Nanobody design against a Cupriavidus DUF397 protein

The target was a DUF397 domain-containing protein from Cupriavidus, possibly a single domain of it. Its site combined an exposed strand edge with an acidic helical surface interspersed with hydrophobic side chains.

Target sequence: MTTLTIVHNGTSLQISGTYCRGYGDSHDEPGQDACFEVERITDSGVDVTHLHDMDEISDLALDAYLADAAFEAGQAADLKRDEVLA

Starting nanobody: QVQLVESGGGLAKPGGSLRLSCVATGTISSINSMGWYRQAPGKDRELVAEIKSDGSTNYADSVKGRFTISRDDAKNAVYLQMSDLKSEDTAVYYCNIILSYPGRRGTLYLEYWGQGTRVTVSS

Predicted starting complex, target first:
């Protein structure tokens, strides 16, 4: 379960769900696209999941998850560099 | 994951000054906006000041003329210079940053919050 905060149409939404890793086709089985399965959307603590297009929010959440993961890797490198300089 | 670290809070006397700092740690791509919010006990969190990528600023009426927001993009930092402090400015102050990223459905905006720094104004 991962929670991301995205500003969507001027509203701050907390999106909770699960990242599903993608993989390519094989000769035995079809592949699978990466996805983010949205389980809950809140606006200031109020469950608003039923008010949103889940395909749209899933696309936004997947893009956000991948972008945030990339910055996580960069943050680890920055901390390692700071330790060396200290 | 981006993390925000606030500092500069503490105890001040009425009429005094404090300077709050907030530094975003990690690799920062594009900052859409940075700002300060505050929450006093028993009250809702309220906007104090924000500064956008074009340099435009927005202040709560209660702090206009007393507080100044500024940003240092080289350090991924935002500052709040607080002057002429009053007892009603007592609150926990939170840093807020909104980053923009390209996404499949257009520009994507991720919002991050700091853990807060306490400001107390008393005689």
């Amino acid at each position: 379960m991962t929670t991301l905060t995205i500003v969507h149409n001027g509203t701050s939404l907390q999106i909770s769900g699960t990242y599903c890793r993608g993989y390519g086709d094989s000769h035995d089985e079809p592949g699978q696209d990466a996805c983010f399965e949205v389980e809950r959307i809140t606006d200031s603590g109020v469950d608003v999941t039923h008010l949103h297009d889940m395909d749209e929010i899933s696309d936004l959440a997947l893009d956000a998850y991948l972008a945030d993961a990339a910055f996580e890797a960069g943050q680890a490198a920055d901390l390692k560099r700071d330790e060396v300089l200290a | 994951q981006v993390q925000l670290v606030e500092s500069g809070g503490g105890l001040a006397k009425p009429g005094g000054s404090l300077r709050l700092s907030c530094v975003a740690t990690g690799t920062i791509s594009s900052i859409n906006s940075m700002g300060w919010y505050r929450q006093a006990p028993g009250k809702d969190r309220e906007l104090v000041a924000e500064i956008k990528s074009d340099g435009s600023t927005n202040y709560a009426d209660s702090v206009k003329g007393r507080f100044t927001i500024s940003r240092d993009d080289a350090k991924n930092a935002v500052y709040l210079q607080m002057s002429d402090l009053k007892s009603e400015d007592t609150a926990v102050y939170y840093c807020n940053i909104i980053l923009s990223y390209p996404g499949r459905r257009g520009t994507l905006y991720l919002e991050y919050w700091g853990q807060g720094t306490r400001v107390t104004v008393s005689s």

Residues are numbered sequentially along each chain, and all edits were to the binder. The structures and binding outcomes described here were computed, not measured.

Initially, the binder's CDR3 paired with the target strand at T5 and V7, while its R104 and R105 met the target's D59, and R104 also met D63. Binder residues in CDR1 and CDR3 gathered around the target's F71. Each variant was built on the running best and compared with it.

The first variant, Y101→M/E111→Y, was predicted to be severely damaging, and no reliable complex emerged. In CDR3, Y101 had rested on the target's A67 and F71, while E111 had paired with the target strand and hydrogen-bonded to its S12. Losing the ring or crowding the strand could have been responsible.

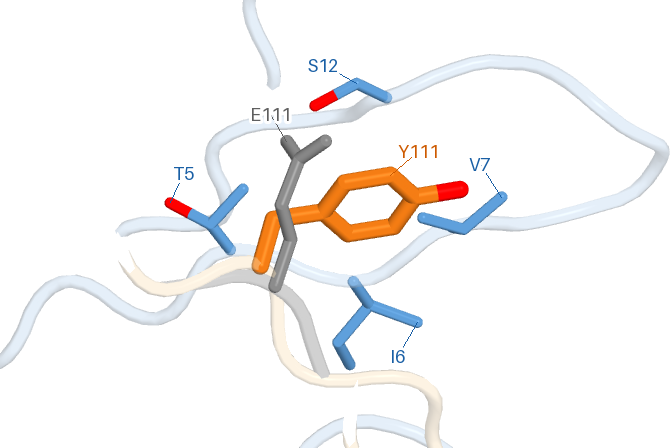
E111→Y laid onto the earlier pose near target T5, V7 and S12, with the old side chain gray, the new one orange and target residues blue. In every panel, a dashed line is a polar contact in that particular model; some don't hold up in repeat predictions, and the text doesn't count them.

S30→R/Y101→H was expected to help and became the running best. Histidine kept a flat ring against the target's A67 and F71, and R30, in CDR1, made no lasting contact. Added positive charge may have suited the acidic target, but the contacts did not explain the gain.

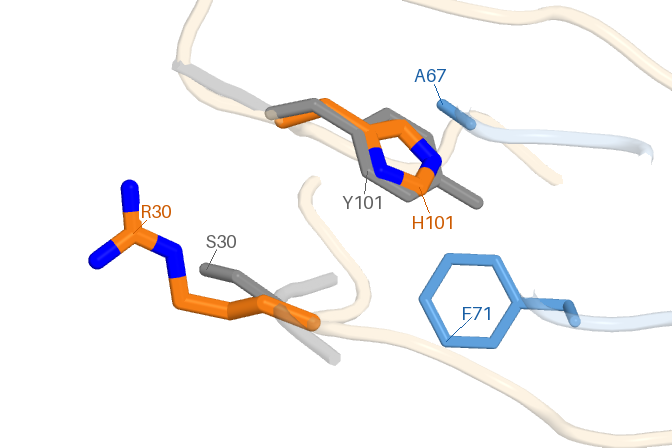
Y101→H and S30→R with target A67 and F71.

H101→N/E111→L was expected to hurt badly. Asparagine lost the target's F71 and only grazed A67. Leucine preserved the strand pairing but could not hydrogen-bond to target S12. Either loss may have mattered.

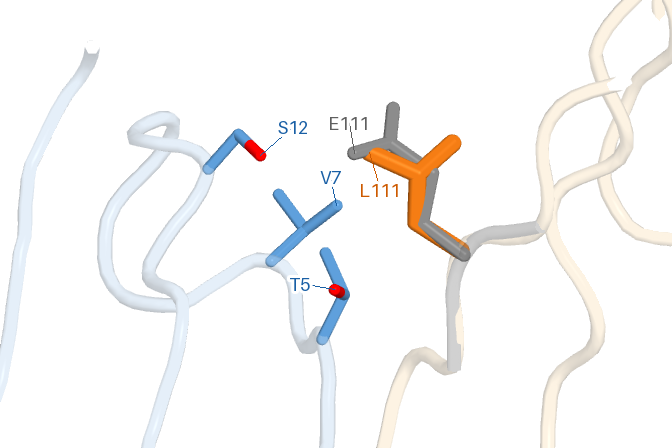
E111→L with target T5, V7 and S12.

In CDR1, T27→W/S29→D was predicted to be tolerated, without benefit, and was not kept. Tryptophan lay against the target's F71 and G74 but gave up threonine's hydrogen bond to the F71 backbone. Aspartate largely withdrew from F71 as the binder's V2 and L99 reached it, so gains and losses perhaps cancelled.

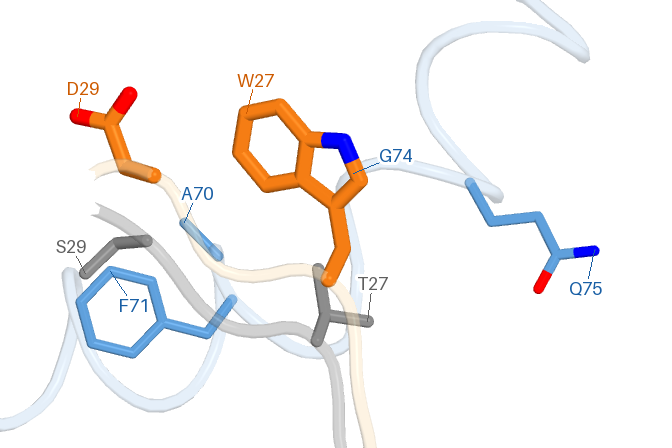
T27→W and S29→D with target F71, G74 and Q75.

L108→I/Y109→E/E111→Q was likewise predicted to be neutral, leaving the running best unchanged. Isoleucine lost the target's L60 but held D63 and A64. E109 stopped packing on target V7 yet retained the backbone hydrogen bond, and glutamine reproduced E111's contacts, including target S12. Position 111 therefore seemed not to require a charge.

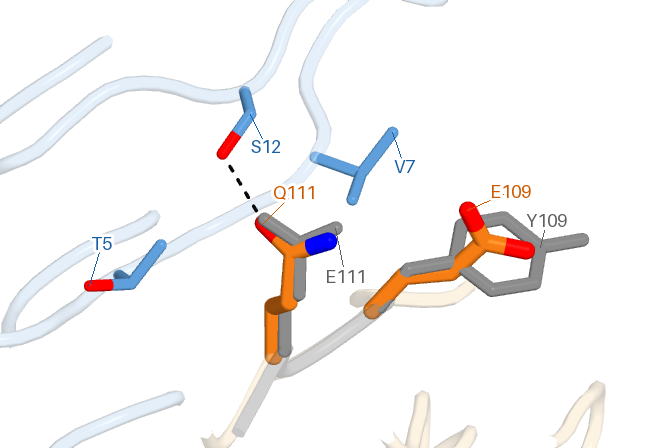
E111→Q and Y109→E with target T5, V7 and S12.

S29→V/Y109→E/E111→A was expected to hurt greatly, giving no dependable pose. Since E109 had just been tolerated, suspicion fell on valine beside the target's F71 or on alanine, which could not hydrogen-bond to target S12 and offered little to cover T5 and V7.

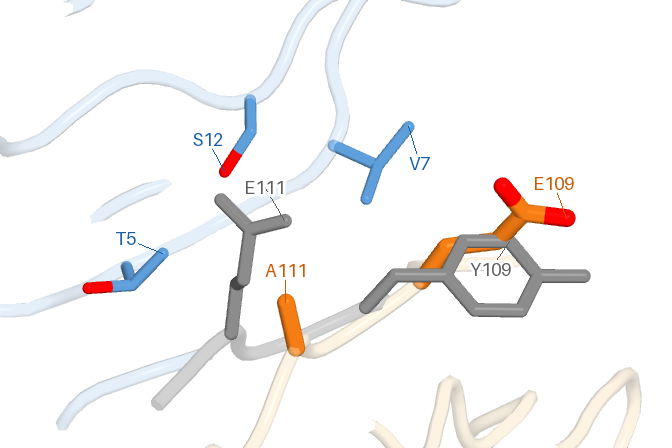
E111→A and Y109→E with target T5, V7 and S12.

Severe damage was also predicted for S29→W/L108→E, whose binding mode was uncertain. L108 had lain on the target's L60, D63 and A64, where a carboxylate would meet nonpolar surface and a like charge. Tryptophan might equally have crowded target F71, which the small serine had touched.

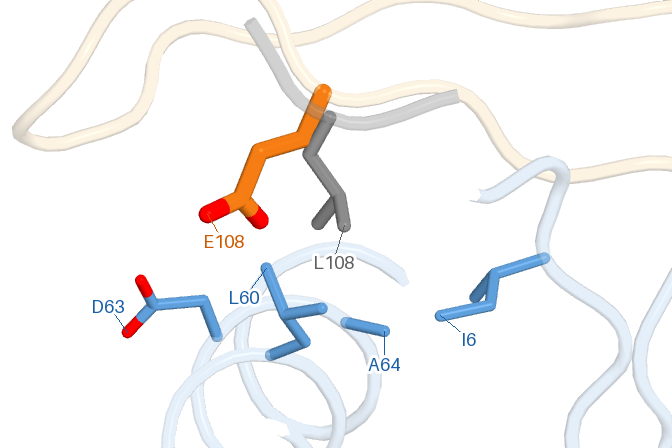
L108→E laid onto the earlier pose near target L60, D63 and A64.

R104→K/L110→V/E111→L was predicted to be highly damaging and could not be docked with confidence. Lysine kept the charge facing the target's D59 and D63, but valine shortened the side chain resting on target A64, and leucine again removed the partner for target S12. Their effects could not be separated.

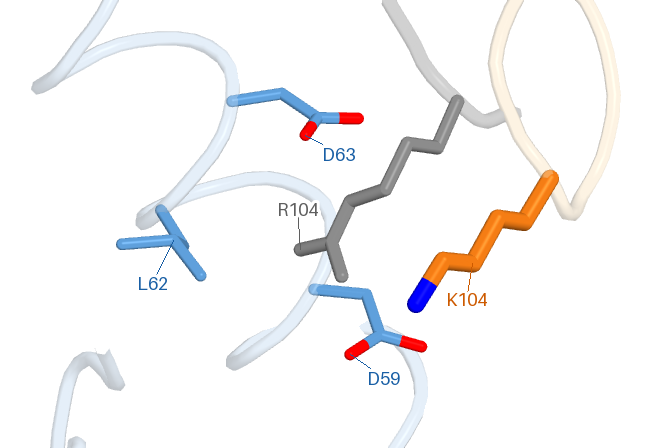
R104→K with target D59, L62 and D63.

The CDR3 pair G103→K/Y112→W was expected to hurt substantially, again without a credible complex. Tryptophan lacked the hydroxyl with which Y112 probably bonded to the target's D68. G103 had only brushed target D63, but replacing glycine may have restricted the loop's shape.

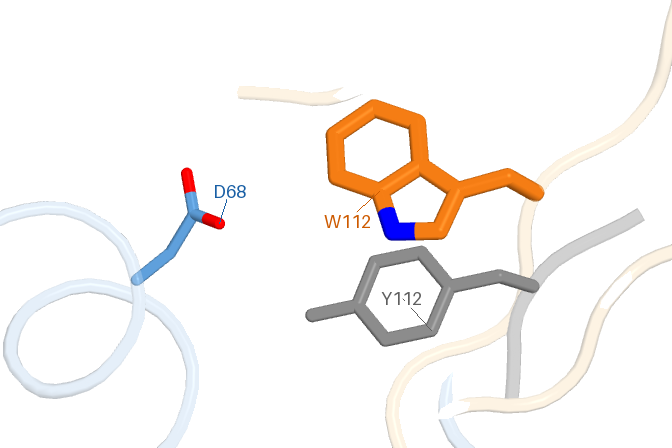
Y112→W with target D68.

For R105→T/Y109→S, the prediction was strongly damaging, with no settled pose. R105 had stretched across the target's E56, D59 and L60, forming a salt bridge with D59 that short, neutral threonine could not replace. Serine also removed the ring lying on target V7, although that packing had earlier seemed dispensable.

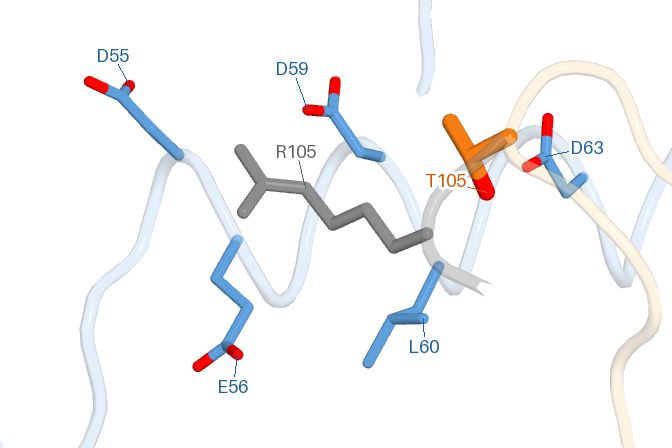
R105→T laid onto the earlier pose near target E56, D59 and L60.

R104→K/L108→V was predicted to be advantageous and was carried forward. Lysine kept the salt bridge to the target's D59 and the backbone bond to D63, but lost the D63 salt bridge and the bond to D59's backbone. Valine touched only target A64, while the binder's I98 reached target V7. The mostly thinner contacts did not account for the improvement, though lysine alone now seemed an unlikely cause of the earlier triple edit's collapse.

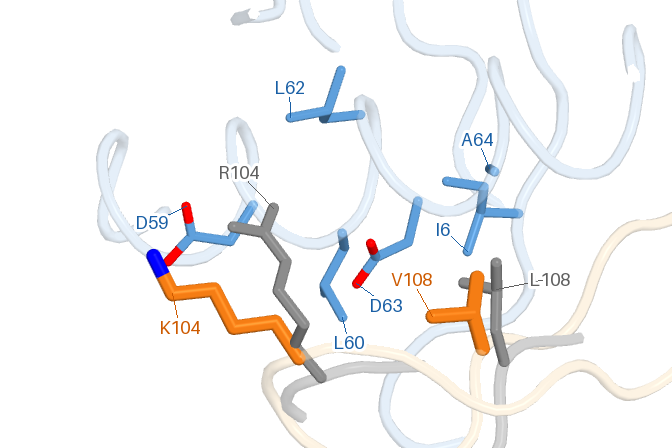
R104→K and L108→V with target D59, L60, D63 and A64.

H101→Y/P102→L/V108→Q was expected to help, and it replaced the running best. Histidine had by then touched only the target's A67, whereas the restored tyrosine spanned D63, A64 and A67. Q108 reached target L60 instead of A64, and the binder's Q1 and V2 gained hydrogen bonds to target T3 and D68. L102 made no stable contact, though removing proline may have let CDR3 resettle.

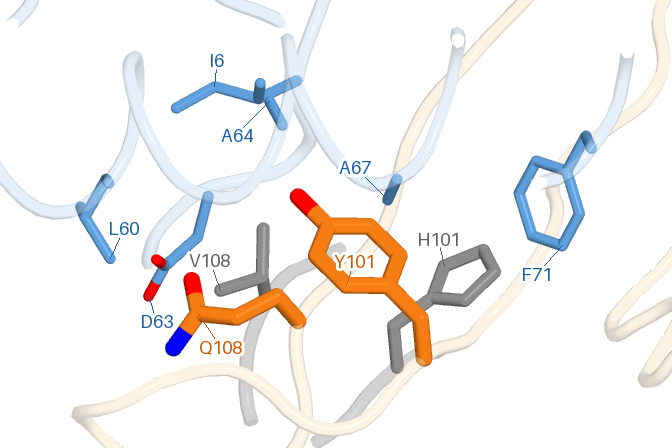
H101→Y and V108→Q with target L60, D63, A64 and A67.

K104→R/Y109→H was predicted to be advantageous and was adopted. Lysine's salt bridge had by then shifted to the target's D63. Arginine bridged both D59 and D63, bonded to the D59 backbone and touched L79, plausibly because its broad guanidinium group can serve several acceptors at once. H109 kept tyrosine's contacts with target V7, and the binder's R30 reached target F71. The contacts pointed to arginine, although the edits were not tested separately.

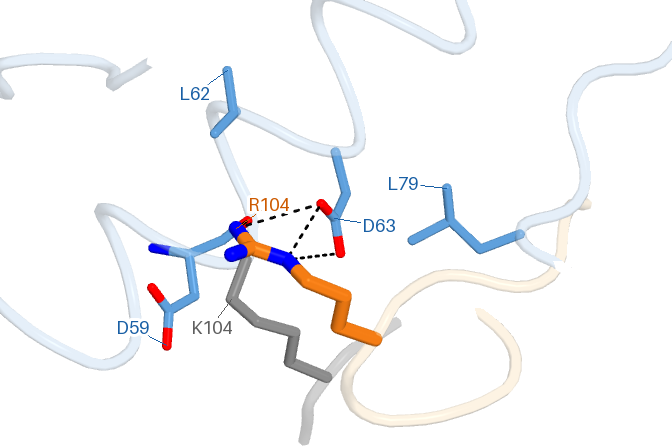
K104→R with target D59, D63 and L79.

G26→L/Y112→I was expected to hurt and was discarded. In CDR1, leucine packed on the target's F71, which glycine had scarcely reached, but isoleucine lost the hydrogen bond to target D68 and most of the packing there. The binder's L110 also left target A64 and A67, and its R30 left F71, suggesting wider loosening.

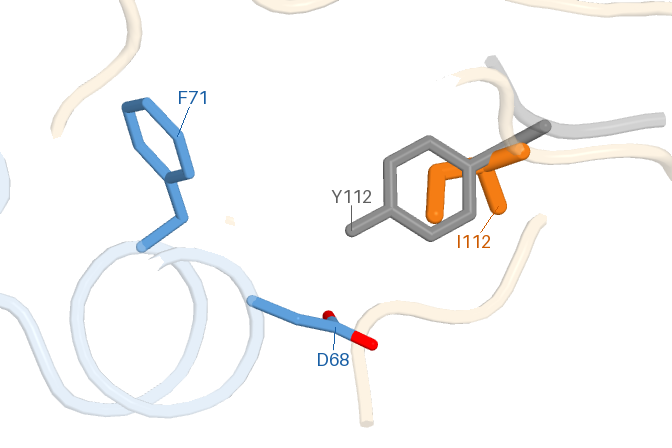
Y112→I with target D68 and F71.

R104→N/L110→A was predicted to be very damaging and yielded no trustworthy pose. Asparagine could not form salt bridges with the target's D59 and D63. Alanine would have vacated much of the space that L110 now filled among target L4, A64, A67, D68 and F71. Either change could have sufficed.

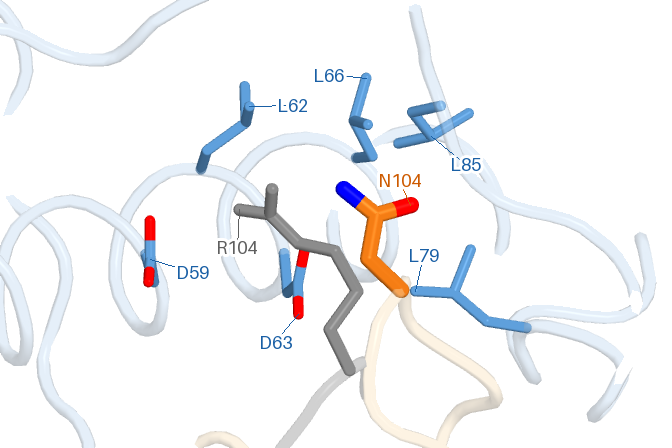
R104→N laid onto the earlier pose near target D59, D63 and L79.

S100→V/R104→F was also expected to hurt severely, with no convincing complex. S100, in CDR3, had only skimmed the target's F71, so the likelier cause was phenylalanine, an uncharged ring facing target D59 and D63. An effect of valine on the loop could not be excluded.

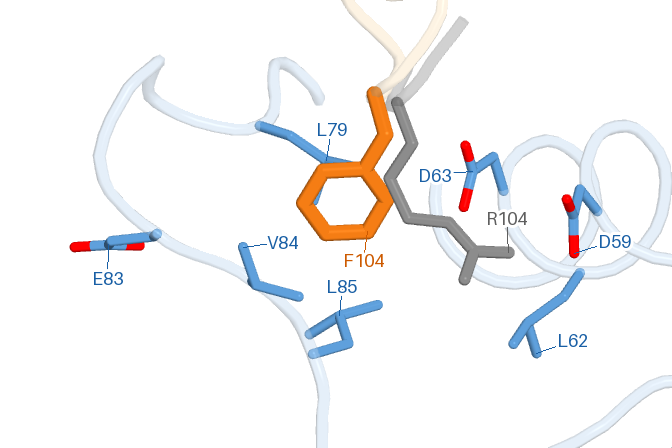
R104→F laid onto the earlier pose near target D59, D63 and L79.

I28→P/Y101→F was predicted to be heavily damaging. Proline packed more closely on the target's F71 than isoleucine had, but the pose shifted. F101 kept target D63, A64 and A67 while losing F71 and A77, and the binder's Q1 lost its hydrogen bonds to target T3 and E72. A stiffened CDR1 or the missing hydroxyl may have caused the movement.

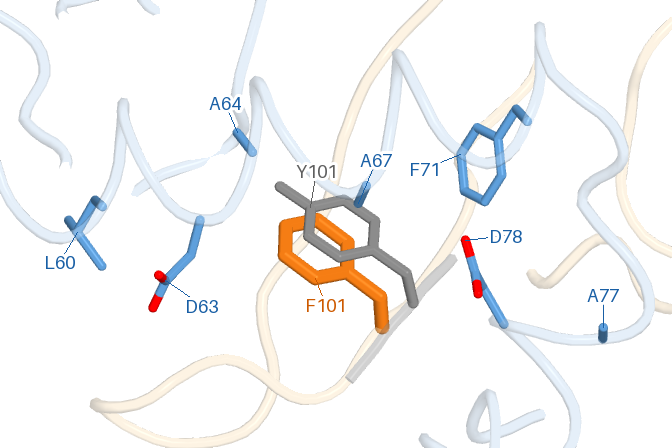
Y101→F with target A67, F71 and A77.

G26→I/R104→K was expected to hurt and was not retained. Isoleucine reached the target's F71 and Q75, but lysine gave up the D63 salt bridge and the L79 contact. The binder's R30 and L102 also lost their bonds to target D78. Lysine had featured in an earlier gain, so its effect may have depended on its neighbours, or filling position 26 may have been costly.

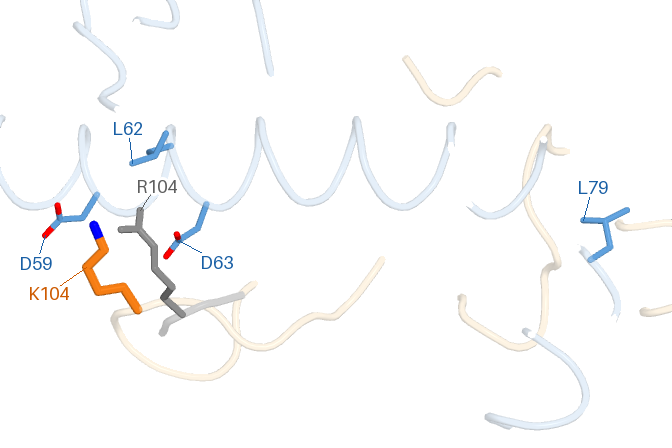
R104→K with target D59, D63 and L79.

The best design overall was the K104→R/Y109→H variant, which had a confidently modelled interface and was predicted to bind far better than the start. Its net edits were S30→R/P102→L/L108→Q/Y109→H, positions 101 and 104 having returned to their original residues.

Final nanobody: QVQLVESGGGLAKPGGSLRLSCVATGTISRINSMGWYRQAPGKDRELVAEIKSDGSTNYADSVKGRFTISRDDAKNAVYLQMSDLKSEDTAVYYCNIILSYLGRRGTQHLEYWGQGTRVTVSS

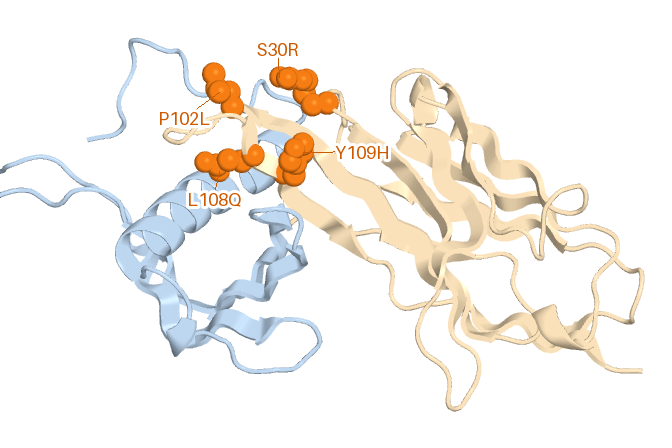
The whole final complex, with the target pale blue, the binder pale orange and side chains differing from the start as orange spheres.

The predictions favored a CDR3 that engaged both strand and helix. On the strand, binder positions 109 and 111 paired through their backbones with target V7 and T5. Position 109 accepted varied side chains, whereas 111 appeared to need glutamate or glutamine to reach target S12. On the helix, the predictions favored positive charge at 104 and 105 against target D59 and D63, preferably arginine, together with leucine at 110, tyrosine at 112 for target D68, and tyrosine or histidine at 101 near target A67 and F71. Position 108 accepted aliphatic residues or glutamine, and R30 and L102 extended the final interface to target D78 and L79.

The changes to avoid, inferred from combined edits, were neutralizing 104 or 105, shortening 110, making 111 nonpolar, placing an acid at 108, and removing the polar ring at 101 or the tyrosine at 112. Extra CDR1 bulk around the target's F71 brought no predicted gain in any variant that enlarged positions 26, 27 or 29.